# A nanobody interface with a C4-type zinc ribbon protein

## The starting complex

The starting design was a 123-residue nanobody directed at a C4-type zinc ribbon domain-containing protein from Eisenbacteria bacterium. All structures and binding effects described here were computed, and none was measured.

Target: MNDQLQALVALQDLDLLIREAKDPERATQEEELGFPLGGVDKLERTRERLAKQIDDRLLQLYERMSRRYDRVVVRVEGSVCLGCFMGLPTAATRRVSDSRRVENCENCGRILYRI

Starting design: QVQLVESGGGLAQAGGSLRLSCAASGRTGGIRQAAWFRQPPGKEREFVAAGFFGVDLTYYADSVKGRFTISRDNAKNTVYLQMNSLKPEDTAVYYCAAADEFKLPRPSNMDYWGQGTQVTVSS

Predicted structure:
């Protein structure tokens, strides 16, 4: 998996964590367990730094698709897109394994990666 | 399946240091974060430190901040807890945990657990 896809996967994971951390009920529980309450600011600064490492076109695609889906960058398992759970053609599955290009699911449009 | 094995626990003097290791084996490619928890004698399991894979992001409990450091060796699939300036109140069973997602580091959010390693700090 190329560095841009690795960064994008991390950005998505971070966005999901930021959403969880901003839930007032979870922030209270985190304080009780010793997790610092001010951790959201640190998460957001980390997101800003990571986003600067991502190609602008790829980041814009991710941001646009994030308005439609909670998870935009998804894994391919076997020949299945784990975003929409539809099968991919063999040629598409091979292109995802070639880490040189960003591939999208032909069915849902999500950005695909393989571990 | 993922197995986590802690090592490096034992007896230390106050002011001393220990380094805990957590080696992961099995299908480890899905792991996204690691955390250390501890259970002091007669108390509930509490958060110590967390690290998130693929980003430069770590968190520490206030009681260990500045003294403990979580780190990772990707090549060895191993997470470490460097414990400096140890205090008797650091005495606990230390647990390594990991998760397949970025989640707030609560015990209920962790997918995999080690068996625990005892750390005892004498005055």

Both chains are numbered sequentially, without an antibody numbering scheme. The nanobody lay across a largely helical surface. In CDR1, R32 formed a salt bridge with target D13. CDR2 rested against target L17 and the region from F35 to L43, while CDR3 reached from target D13 to F35 and paired its E101 with target R71. Each variant was built on and compared with the baseline, the best design up to that point.

## CDR2 and the neighboring loops

The first variant, G54L, replaced a CDR2 glycine that only grazed target A10. Its predicted binding was about equal to the baseline's, and it was not kept. The leucine lay against target Q6 and A10, but this extra contact apparently added little.

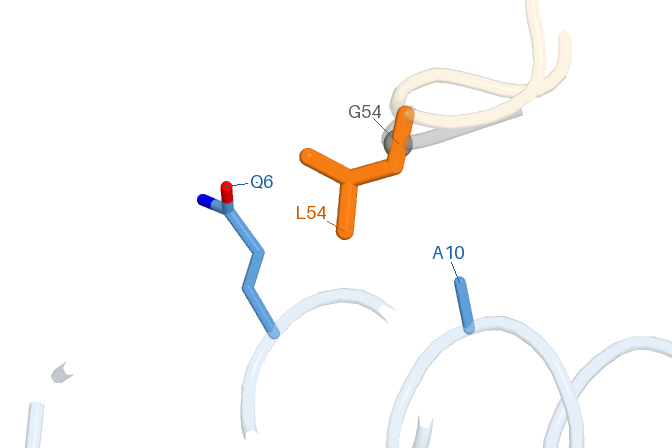
G54L beside target Q6 and A10, with the old side chain in gray, the new one in orange and target residues in blue, as in all close-ups. In every panel, a dashed line is a polar contact in that particular model; some don't hold up in repeat predictions, and the text doesn't count them.

The next variant combined G29L, G54Y and Y59N. G29 in CDR1 had no lasting contact and G54 almost none, whereas Y59 in CDR2 covered target F35, P36, G39, K42 and L43 and hydrogen-bonded to the G39 backbone. The mutations left the modelled stability of the complex essentially unchanged. L29 reached target I115, while Y54 and N59 made only marginal contacts, so gains and losses may have cancelled.

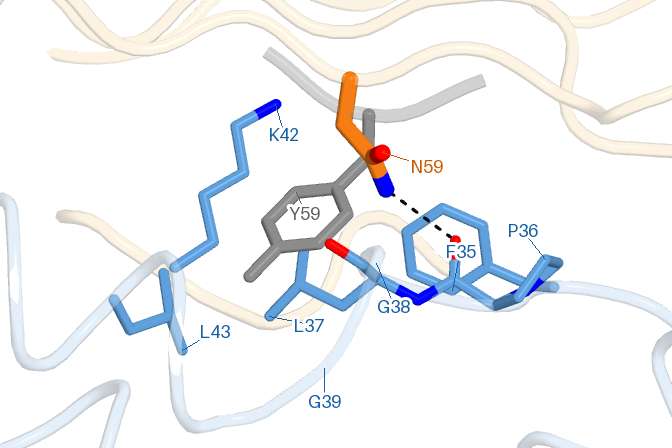
Y59N with the target segment from F35 to G39, and target K42 and L43.

F52I, Y59A and L104P altered F52 in CDR2, which lay on target L17, together with Y59 and L104. The latter, in CDR3, touched target L17, E20, A21, E30 and F35 and made a backbone hydrogen bond to E20. The baseline was predicted to be by far the better binder. I52 lost contact, A59 retained only target F35 and P36, and P104, lacking an amide hydrogen, scarcely met E20. The salt bridge to target R71 also disappeared, and no single loss could be blamed.

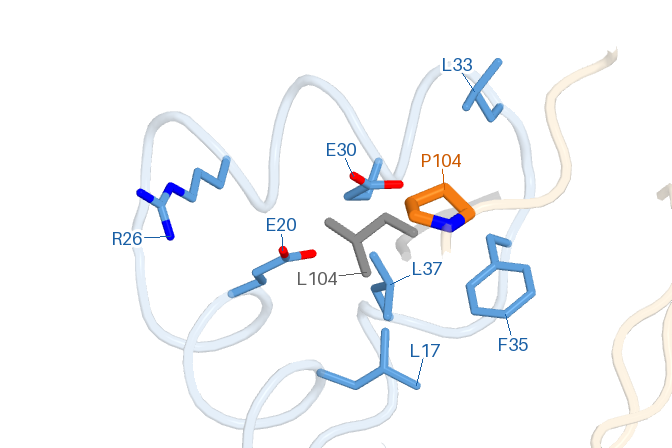
L104P near target L17, E20, E30 and F35.

## CDR3 and its partners in CDR1 and CDR2

G30I, P105L and R106L changed a CDR1 glycine without steady contact, a CDR3 proline on target F35, and an arginine that hydrogen-bonded to target Q29 and lay against L33. The modelled complex was about as tight as the baseline's. I30 stayed free, L105 kept target F35, and L106 met target E30, L33 and F35. Nonpolar contact may have offset the lost hydrogen bond.

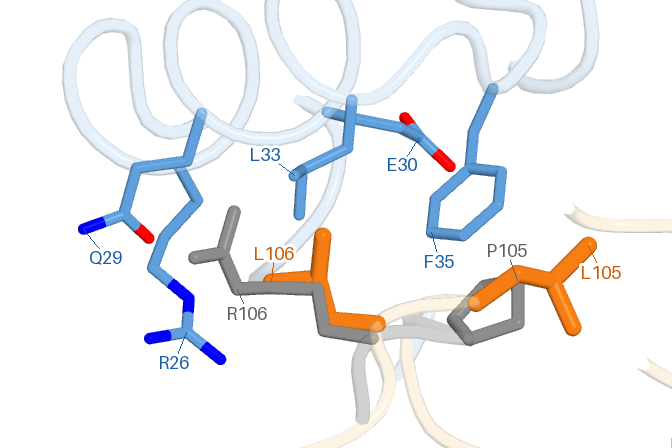
R106L and P105L with target Q29, E30, L33 and F35.

G54L was then paired with F102P, which removed a CDR3 ring lying on target D13, L14 and L17. The pair was predicted to enhance recognition and became the baseline. L54 contacted target V9 and A10, neighboring V55 gained A10, and P102 sat on target D13, L16 and L17. Because G54L alone had been neutral, the proline was probably important, perhaps by stiffening the loop or fitting closer to the helix.

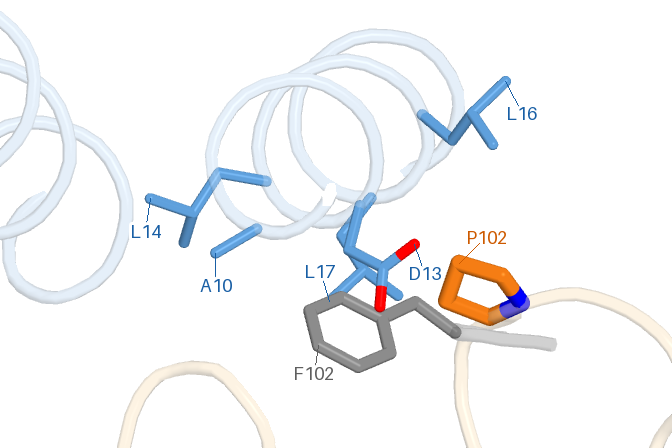
F102P against target D13, L14, L16 and L17.

G30L, L104G and P105V replaced the unengaged G30 and two residues resting on target F35, of which L104 also held target E20, A21 and E30. Predicted binding was worse than the baseline's. L30 found no partner, G104 and V105 only brushed the surface, and Y59 lost its hydrogen bond to target G39. Removing the leucine side chain plausibly loosened this whole patch.

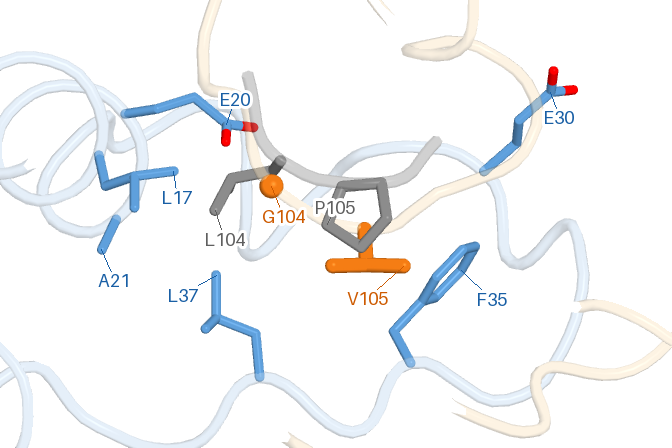
L104G and P105V near target E20, A21, F35 and L37.

G30L and P105V were next combined with Q33I, at a CDR1 position with no persistent contact, while L104 was retained. This set was predicted to stabilize the complex and was carried forward. L30 now lay on target R75 and I115, V105 stayed on target F35, and I33 remained uninvolved. The gain could not be assigned to one mutation, but the contrast implicated L104G in the preceding loss.

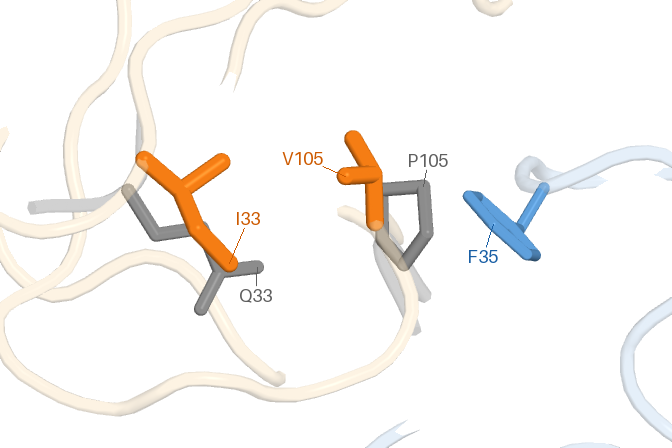
P105V and Q33I, with target F35.

D100T removed a CDR3 charge that had no steady partner on the target. The variant was predicted to outperform the baseline and replaced it. T100 made no steady contact either, so the contacts did not explain the gain.

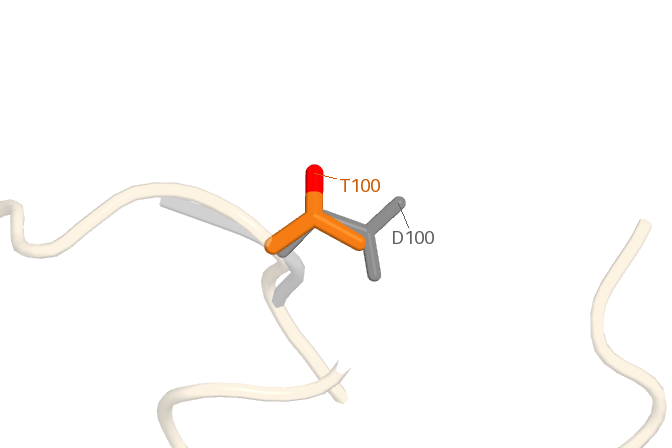
D100T, with no target residue close enough to be drawn.

## The target's D13 helix and F35 loop

R32L replaced the CDR1 arginine that paired with target D13 and, in this baseline, hydrogen-bonded to target Y113. The predicted complex was far looser. Leucine could make neither interaction and hardly reached D13, suggesting that these polar bonds anchored the loop.

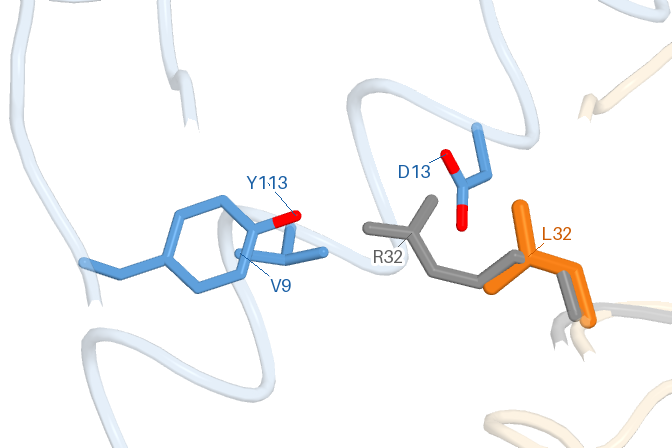
R32L with target V9, D13 and Y113.

Y59N and R106E changed the tyrosine on target F35, G39 and K42 and the arginine on target Q29 and L33. The model suggested that they hindered recognition. N59 kept only a faint contact with F35, while E106 retained L33 and exchanged the Q29 hydrogen bond for a salt bridge with target R26. Since Y59N had been tolerated in another combination, the cause remained uncertain.

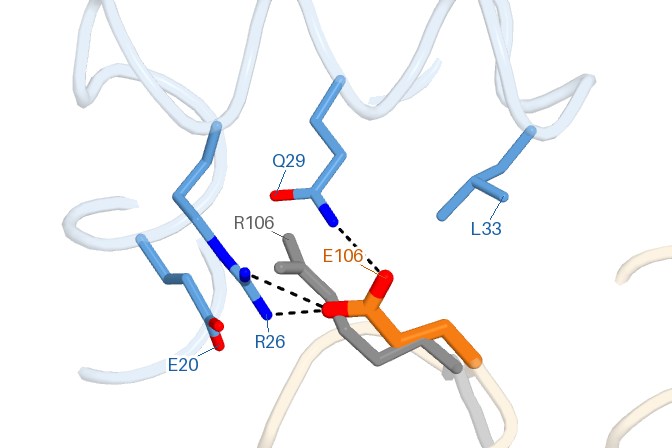
R106E among target E20, R26, Q29 and L33.

P102Y returned an aromatic ring to the position where proline touched target D13 and L16. Predicted binding fell far below the baseline's. Tyrosine contacted target D13, L14 and L17, much as phenylalanine had, but CDR1 lost its links from R27 to target E77, L30 to target R75, and R32 to target Y113. The bulkier, less constrained residue may have shifted the nanobody.

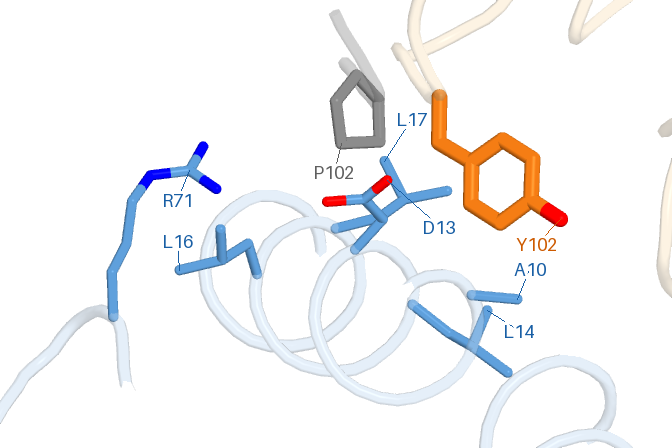
P102Y beside target D13, L14, L16 and L17.

N109S shortened a CDR3 residue that was only just in contact with target E20. It left the computed stability about the same and was not adopted. Serine had no regular contact, consistent with a peripheral position.

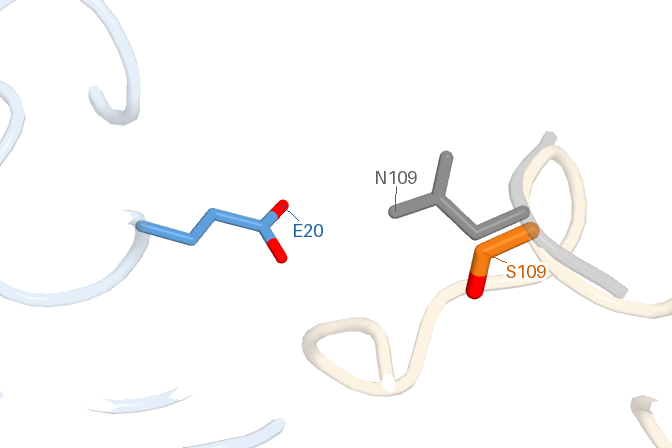
N109S near target E20.

R32E reversed the charge of the residue bonded to target D13 and Y113. The baseline was expected to be much the better binder. E32 placed a negative charge beside D13, and R27 lost its salt bridge to target E77. Together with R32L, this suggested a need for positive charge here.

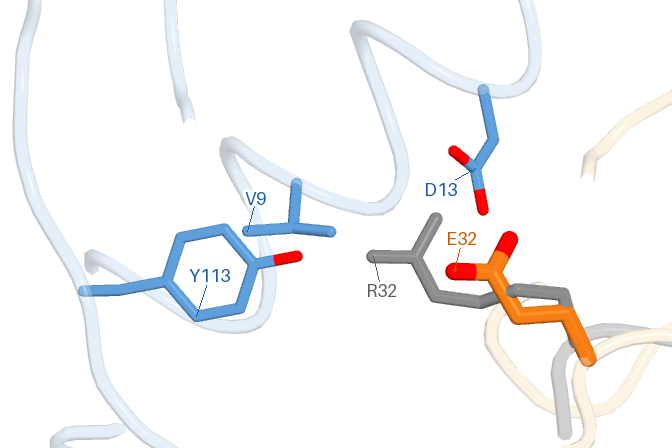
R32E with target V9, D13 and Y113.

## The rim of the site

L57I, V105Y and R106W altered a CDR2 leucine on target K42, the valine on target F35 and the arginine on target Q29 and L33. The complex was predicted to be looser than the baseline's. I57 added target L43 and T46, Y105 kept F35, and W106 lay across target Q29, E30 and L33 without the hydrogen bond. The rings may have fitted poorly, although no mutation was isolated.

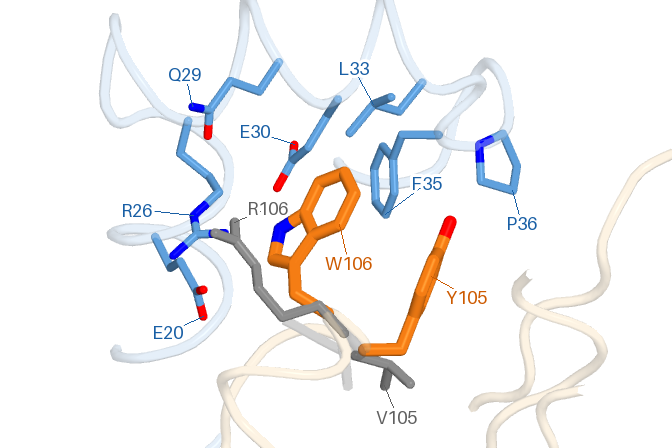
R106W and V105Y near target Q29, E30, L33 and F35.

L54F enlarged the CDR2 side chain resting on target V9 and A10. It was predicted to weaken recognition. Phenylalanine touched the same residues, so the contacts offered no clear reason.

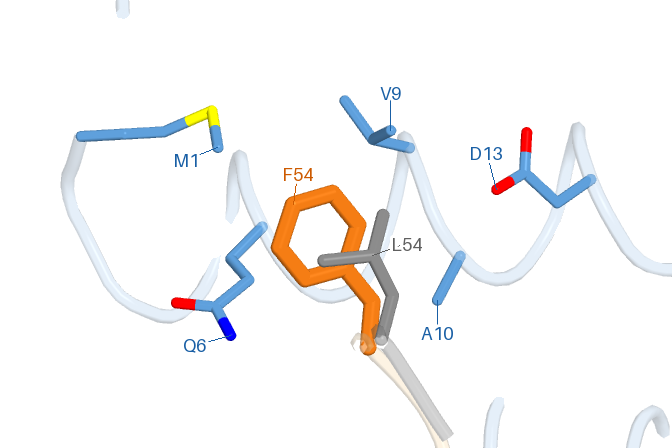
L54F beside target Q6, V9 and A10.

L30E introduced a charge where the CDR1 leucine lay along target R75. Computed binding was poorer than the baseline's. The glutamate did form a salt bridge with R75, but this may not have repaid the cost of shedding water and losing nonpolar contact.

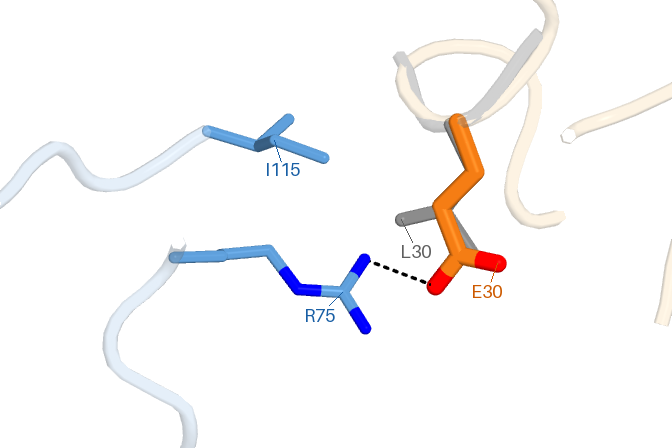
L30E with target R75 and I115.

L30I and L57Y changed the leucines on target R75 and K42, respectively. Together they destabilized the modelled complex. I30 contacted target I115 instead, and Y57 spread over target K42, L43 and T46. Y59 lost its hold on target G39 and K42, possibly crowded by the new ring.

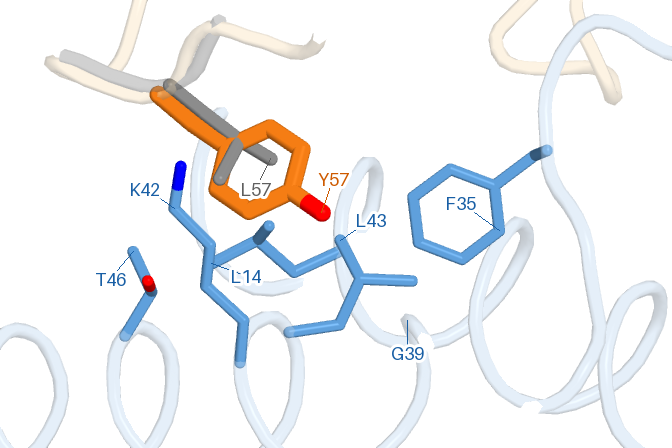
L57Y near target G39, K42, L43 and T46.

E101D and L104I were conservative changes to the CDR3 residues that paired with target R71 and covered target E20, A21 and F35. The variant was predicted roughly to match the baseline, which was retained. Both residues preserved their contacts, including the backbone hydrogen bond to E20, suggesting some tolerance of shape when the chemistry was conserved.

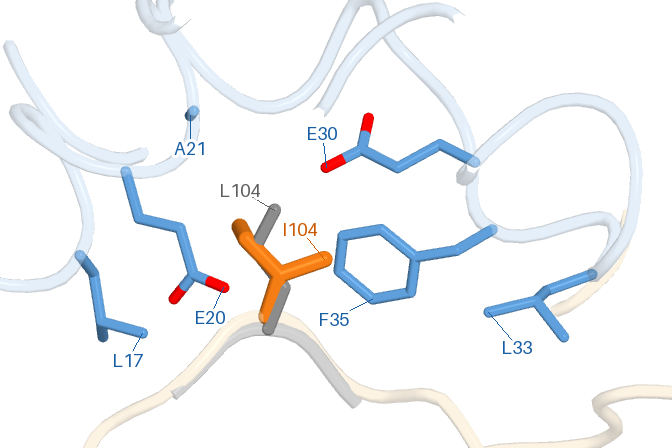
L104I against target E20, A21 and F35.

## The interface as a whole

The best design carried G30L, Q33I, G54L, D100T, F102P and P105V. It was predicted to bind far better than the starting design, with a confidently modelled interface.

Final design: QVQLVESGGGLAQAGGSLRLSCAASGRTGLIRIAAWFRQPPGKEREFVAAGFFLVDLTYYADSVKGRFTISRDNAKNTVYLQMNSLKPEDTAVYYCAAATEPKLVRPSNMDYWGQGTQVTVSS

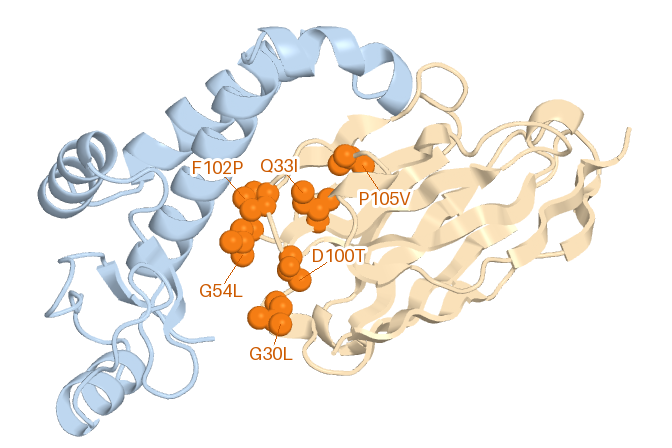
The final complex, with the target in pale blue, the binder in pale orange and side chains that differ from the start as orange spheres.

The predictions most clearly favored two binder residues at target D13: arginine at 32, which also bonded to target Y113, and a compact proline at 102. Around target F35, they favored an aliphatic side chain at 104, leucine or isoleucine, with a backbone hydrogen bond to target E20. Leucine was preferred to glutamate at 30, against target R75, and to phenylalanine at 54, against target V9 and A10. Threonine was preferred to aspartate at 100.

The best design also kept an acid at 101 for target R71, F52 on target L17, Y59 at target F35 and G39, and R106 at target Q29, although none was tested alone. The predictions argued against leucine or an acid at 32, a large ring at 102 and, less directly, glycine or proline at 104. Extra bulk or a new salt bridge at the rim was not by itself enough to improve predicted binding.